# Mutating a helical minibinder against antitoxin YwqK

The surface covered by this binder was a broad stretch of β-strands and connecting loops on antitoxin YwqK from Chlamydiota, where aromatic and aliphatic side chains mix with charged ones. The 76-residue minibinder lay across it using helices 2, 3 and 4.

Target sequence: MKDIKVYKLDKNELIIFDPELHLDLKSDLKIEEKHEYYDDKKIQATMCYHENLLHGPATFYSAVGNVLSITWFFMGKRNGRVYRYYNSSKRYSKEIYINDLLEGEQKYFFEDGTKKTVMNYKDGVLDGEVLLFFENSSIKRHLIFKNGEKLQDKIFDESGKVLDESKFAL

Starting binder: MTIEEQKEEIRRLNQQVAEATPDEREGLAIELQMAYARLAKSLGVSKKAVVNIFNKEQAAKGAYDQSSRALLNQLR

In silico complex, binder last:
Amino acid sequence: MKDIKVYKLDKNELIIFDPELHLDLKSDLKIEEKHEYYDDKKIQATMCYHENLLHGPATFYSAVGNVLSITWFFMGKRNGRVYRYYNSSKRYSKEIYINDLLEGEQKYFFEDGTKKTVMNYKDGVLDGEVLLFFENSSIKRHLIFKNGEKLQDKIFDESGKVLDESKFAL
Amino acid sequence: MTIEEQKEEIRRLNQQVAEATPDEREGLAIELQMAYARLAKSLGVSKKAVVNIFNKEQAAKGAYDQSSRALLNQLR
């Protein structure tokens, strides 16, 4: 929701990384919708293309027709949000890619909607905090990364007692 | 580990992430990131460069195996 970034990929383009936004900023592009199917002919995926490159949303379905993911592409690369869902249709994750690289805060949820994991990325590598939670919302594990290097790794029990702690020098 | 062993570790982890259940994915993602960092250090290049190399390799395998199957795995 917040932390949606808008970048220029080249001189005259603006990238919008919210899956709910249309890619209308290049409105002269012709978008062709294509489908993939399961053996029983139910839709497995719906994908948007411009000149044989993925461009716009791609939706992946379970065998019974539930949405399992929505991925945004810009000219063949993941670019924008990715939403993933449990088979129950409850939200599983909210992710962000920029040019096929994870960027910013990735959030994962338990099926009851509470936070399960938060991972922070910059340029496709972990940078910042990684937090794992128990279902009771207490912290299970707290890692700190800098440019892909693990600096801290702290593990807790459900009561908040530290079970293990490691610190690392750069 | 040799450079080739580190590359094979990354390939295995990438496949495991692609096939992972929601309960498994985050842990495997952390392992993958640590494997990228090890290889980047061994090669003396940026971690971003390593990630891009393996992203391109996975895309090339998809083209070889008919891109629809690789795309469906990526979307999962």

All structures and binding effects here were computed, not measured. Each round mutated the current lead, meaning the best binder so far, and was compared with it. Residues belong to the binder unless labelled as the target's.

## Round 1: E26Y/L72Q/Q74F/R76E

On helix 2, E26 formed a salt bridge with target K116, hydrogen-bonded to target Y92 and lay against target Y108, T117 and M119. Near the C-terminus, L72 touched target Q44 and F60, Q74 met target R78, and R76 contacted target F60 and R84.

Together, the mutations were predicted to weaken binding greatly. The complex could not be modelled reliably, and no single mutation can be blamed.

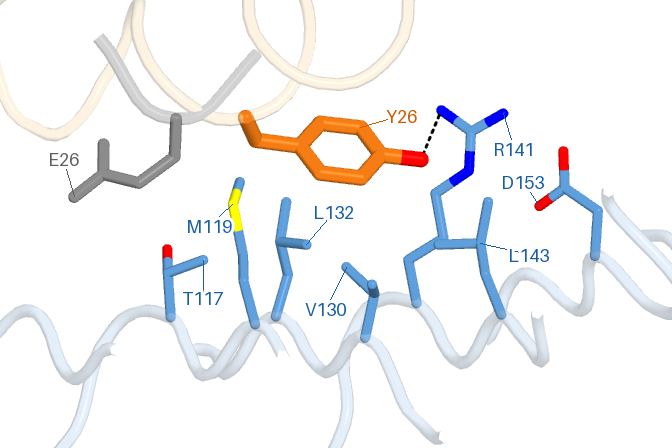
E26Y near target T117, M119 and V130, with the old side chain gray, the new one orange and target residues blue. In every panel, a dashed line is a polar contact in that particular model; the text goes by what most predictions agree on, which may be fewer bonds.

## Round 2: D23E/I30K/N52E/R76G

On helix 2, D23 paired with target K116 and I30 rested on target M119. N52 on helix 3 grazed target L101, while terminal R76 lay against target F60.

This set was computed to be unfavorable, so the starting design remained the lead. No dependable pose emerged. Putting lysine against a hydrophobic patch may have been costly, but that change was not isolated.

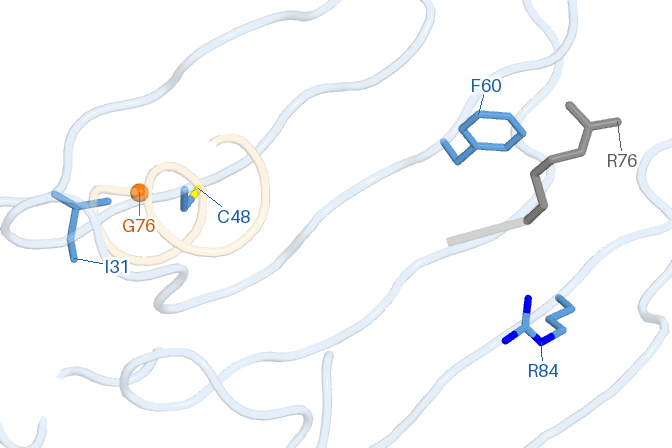
R76G, laid onto the earlier design's pose, near target F60 and R84.

## Round 3: L71W

L71 on helix 4 sat against target M47 and L54. Tryptophan was predicted to strengthen binding greatly, and this variant became the current lead.

The pose shifted, with W71 lying among target L68, R84, Y85 and Y92 and hydrogen-bonding to the backbone of target L68 and Y85. E26 gained a hydrogen bond to target T117, while D23 lost its salt bridge. The indole offers both a broad face and a polar NH, which probably suited this partly aromatic site.

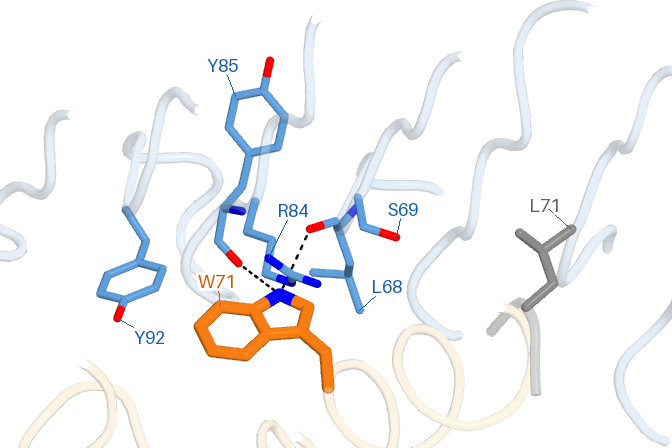
L71W, with the old binder laid onto the new pose, near target L68, R84, Y85 and Y92.

## Round 4: K48R

K48 on helix 3 lay along target L101 and formed a salt bridge with target D123. By the score, arginine was far inferior.

R48 kept both partners, so the local contacts do not explain the result. Elsewhere, W71 lost its hydrogen bond to target L68, which may have contributed.

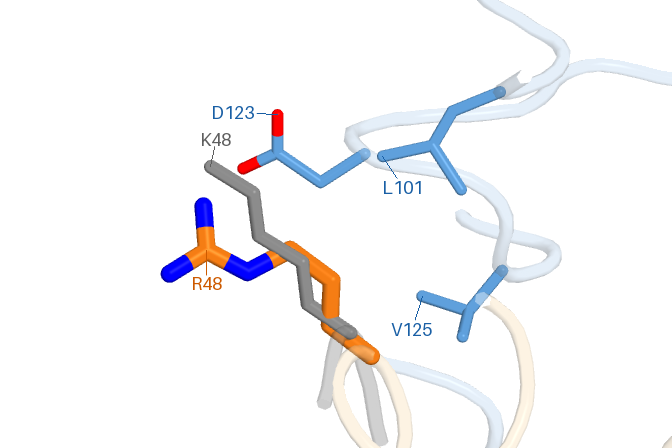
K48R beside target L101, D123 and V125.

## Round 5: R25F

R25 on helix 2 touched target Y92 and paired with target E95, but also sat near the positive target R84. Phenylalanine left predicted binding about the same and was not kept.

F25 leaned on target Y108 instead. Removing an attraction and a repulsion together may have evened out.

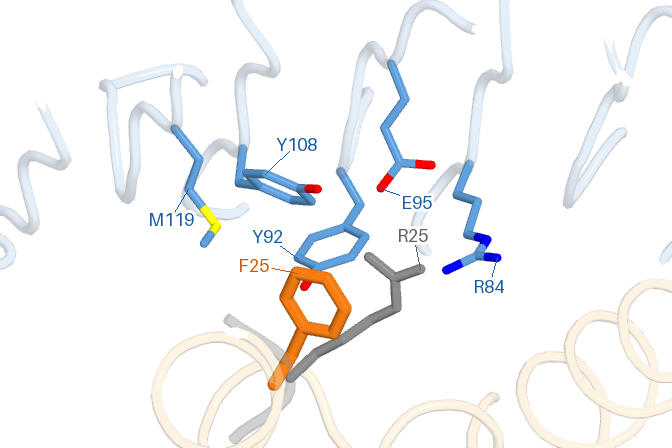
R25F among target R84, Y92, E95 and Y108.

## Round 6: K48Y

The lysine contacting target L101 and D123 was next replaced with tyrosine. The change was computed to be strongly unfavorable, and it gave no trustworthy pose.

Tyrosine cannot form the salt bridge, but arginine had kept it and also fared badly. Lysine's slim, flexible shape may therefore matter along with its charge.

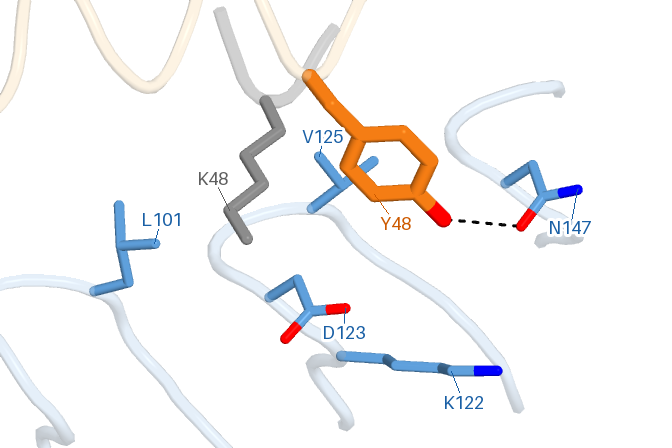
K48Y near target L101, K122, D123 and V125.

## Round 7: P22D

P22, at the start of helix 2, nestled against target Y86 and Y92, with its backbone hydrogen-bonded to target K116. Aspartate was predicted to weaken binding sharply.

D22 bonded to target Y92 and K116, but E26 lost its hydrogen bond and salt bridge to those same residues, and the contact with target Y86 disappeared. The new carboxylate apparently competed with a neighbor while giving up proline's nonpolar fit.

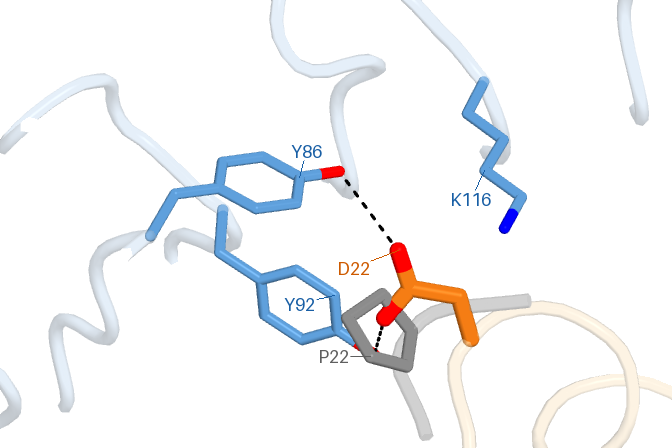
P22D beside target Y86, Y92 and K116.

## Round 8: R69L

R69 on helix 4 formed a salt bridge with target E36 and rested on target F60. The leucine variant was much inferior by the score.

L69 touched target Q44 and F60 but could not pair with the glutamate. Arginine probably suits this spot because it supplies both an aliphatic stem and a charged tip.

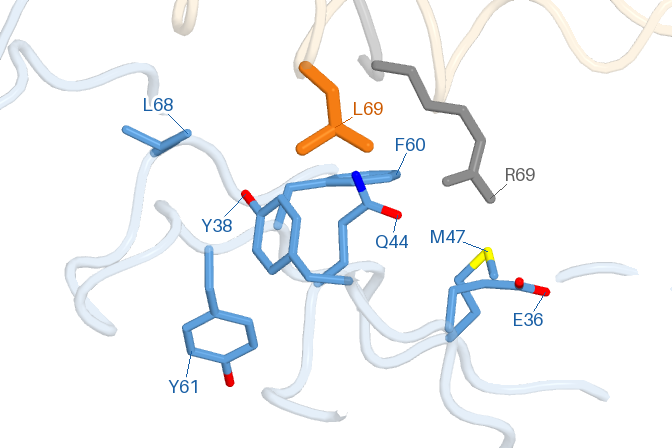
R69L near target E36, Q44 and F60.

## Round 9: E26R

In the current lead, E26 hydrogen-bonded to target Y92 and T117 and paired with target K116. Reversing its charge was computed to be highly unfavorable.

No reliable placement was found. A longer, positive side chain would plausibly crowd the site and repel target K116.

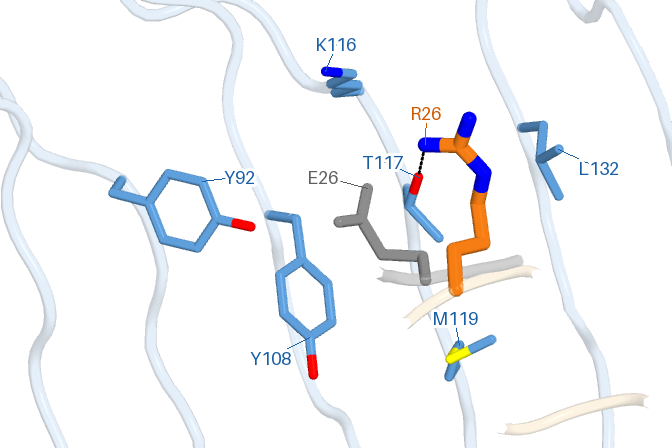
E26R near target Y92, Y108, K116 and T117.

## Round 10: K47P

K47, early in helix 3, lay over target N147 and G148 and formed a salt bridge with target E149. Proline was predicted to strengthen binding and was carried forward.

P47 sat against target V125 and N147, while on helix 2, M34 reached target F145 and A37 reached target G148. Proline is often comfortable in a helix's first turn, and its compact ring may have allowed a closer fit that outweighed the lost salt bridge.

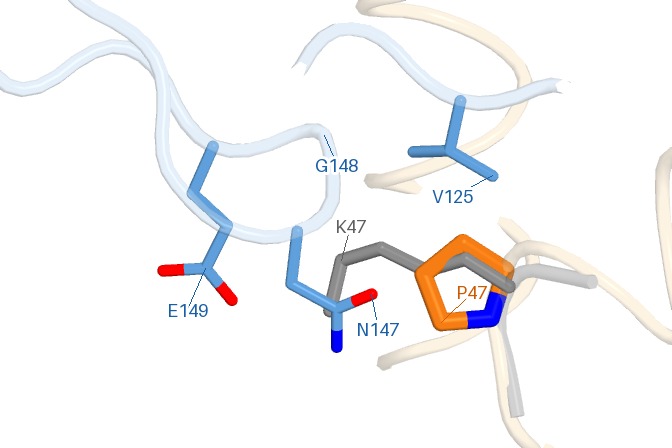
K47P beside target V125, N147, G148 and E149.

## Round 11: D23H

By now, D23 on helix 2 only brushed target K116. Histidine was computed to be roughly neutral, so aspartate stayed.

H23 made the same glancing contact, suggesting that this position contributed little in this pose.

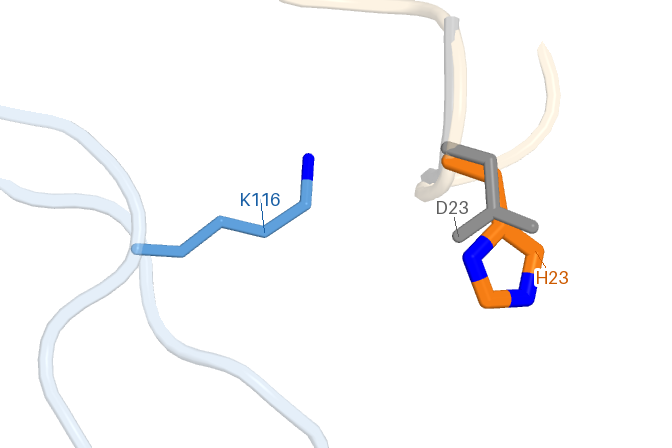
D23H next to target K116.

## Round 12: E26Q

E26 still bonded to target Y92, T117 and K116 and lay against target Y108 and M119. With glutamine, the score hardly moved, and the lead was unchanged.

Q26 hydrogen-bonded to target Y92 and K116 and preserved most of the packing. Set beside E26R, this suggests that size and hydrogen bonding mattered more than a negative charge.

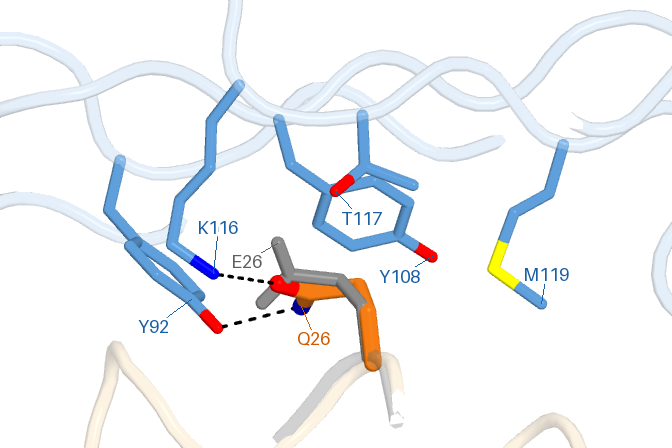
E26Q among target Y92, Y108, K116, T117 and M119.

## Round 13: L72A

L72 on helix 4 contacted target Q44, F60 and L68. Trimming it to alanine made no appreciable difference to predicted binding, and the lead kept leucine.

A72 only skimmed target Y38 and L68, while Y64 moved from target A58, F60 and T71 to hydrogen-bond with target R78 and D100. Either the leucine was dispensable or that rearrangement compensated.

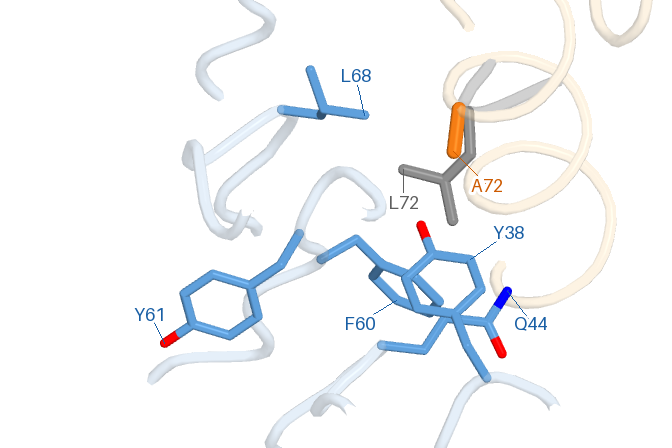
L72A near target Y38, Q44, F60 and L68.

## Round 14: L75Y

L75, near the end of helix 4, lay against target L68, Y86 and N87, with a backbone hydrogen bond to the last. Tyrosine scored about level with the lead and was not adopted.

Y75 kept all three neighbors without that bond, and Y64 again moved toward target R78. The site seemed to accept a ring without rewarding it.

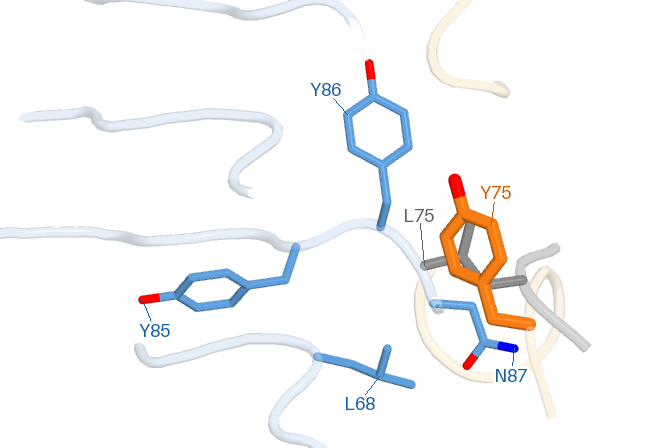
L75Y beside target L68, Y86 and N87.

## Round 15: D65I

D65 on helix 4 sat close to another negative residue, target E36. Isoleucine was superior by the score and joined the current lead.

I65 settled against target M47, L54 and F60, so the likely gain came from exchanging repulsion for hydrophobic contact. Y64 also moved toward target R78, but it had done so in the previous two rounds without a net benefit.

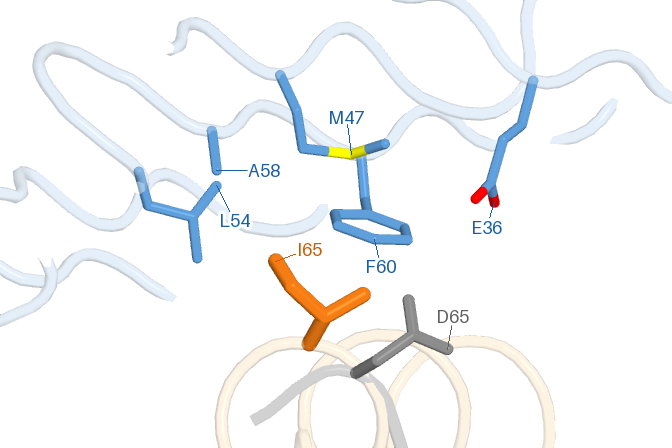
D65I among target E36, M47, L54 and F60.

## Round 16: V51F

V51 on helix 3 rested on target L101. Enlarging it to phenylalanine was predicted to weaken binding substantially.

F51 additionally reached target G124 and V125, but the pose shifted. P22 lost its packing against target Y86, and R25 and E26 lost theirs against target Y92. The ring was probably too bulky to fit without displacing helix 2.

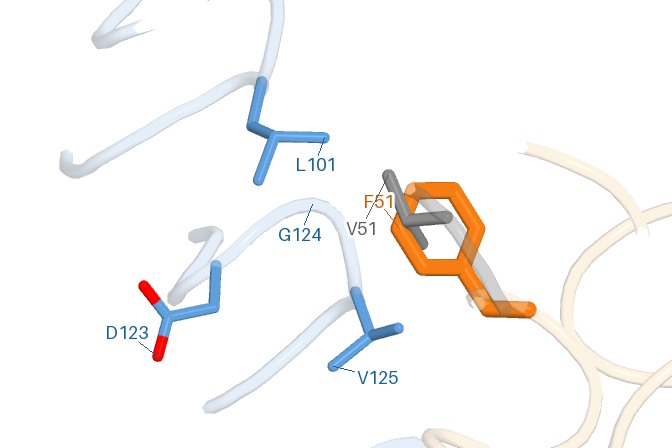
V51F beside target L101, G124 and V125.

## Round 17: A29M/Q33S/L72A/L75F

On helix 2, A29 scarcely reached target M119, while Q33 touched target Y121 and hydrogen-bonded to the backbone of target L126. On helix 4, L72 contacted target Q44, F60 and L68, and L75 met target L68, Y86 and N87.

The combination was computed to be favorable and became the lead. M29 extended onto target Y108 and M119, S33 kept the backbone bond, A72 touched target F60 and L68, and F75 retained leucine's neighbors. Methionine's added packing is a plausible contributor, but no mutation can be credited individually, and L72A alone had been neutral in an earlier lead.

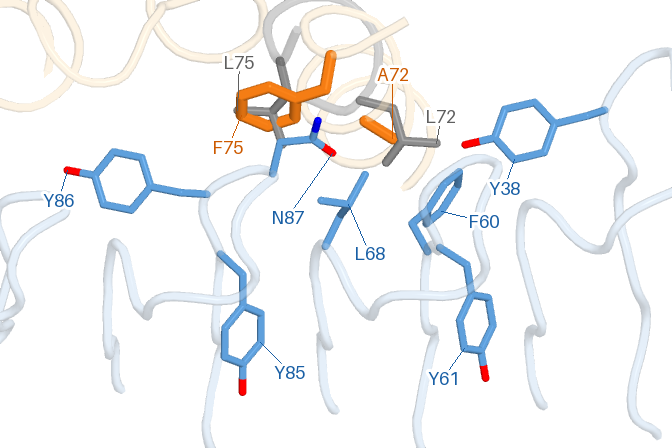
L75F and L72A near target F60, L68, Y86 and N87.

## What the predictions favor on this target

The best design carried A29M/Q33S/K47P/D65I/L71W/L72A/L75F and was far superior to the start by the score, with a confidently modelled interface.

Final binder: MTIEEQKEEIRRLNQQVAEATPDEREGLMIELSMAYARLAKSLGVSPKAVVNIFNKEQAAKGAYIQSSRAWANQFR

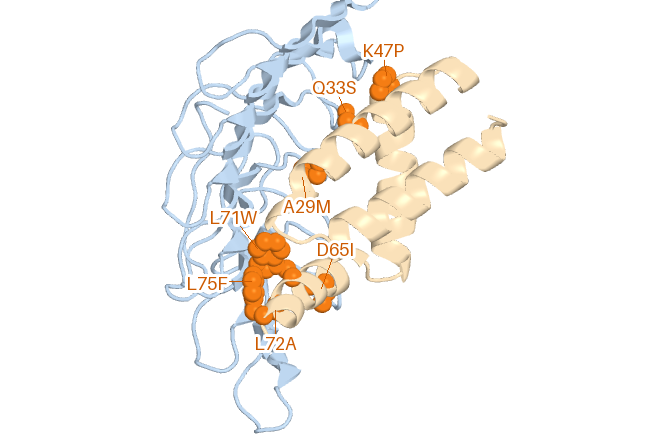
The whole final complex, with the target pale blue, the binder pale orange and side chains that differ from the start as orange spheres.

On helix 4, the predictions favored tryptophan at 71, the largest single step, against target L68, R84, Y85 and Y92. They also favored a hydrophobic residue at 65, beside target L54 and F60, and arginine at 69 to pair with target E36. Positions 72 and 75 were more forgiving.

On helix 2, they favored proline at 22 against the target's tyrosines and a hydrogen-bonding glutamate or glutamine at 26. Positions 23 and 25 tolerated the single changes tried, while M29 and S33 had support only as part of a combination. On helix 3, the preferred residues were proline at 47, lysine at 48 and the small valine at 51.

The changes to avoid were aspartate at 22, arginine at 26, arginine or tyrosine at 48, a bulky ring at 51 and leucine at 69. Several of these kept or added local contacts while others were lost elsewhere, so a mutation is best judged across the whole modelled interface.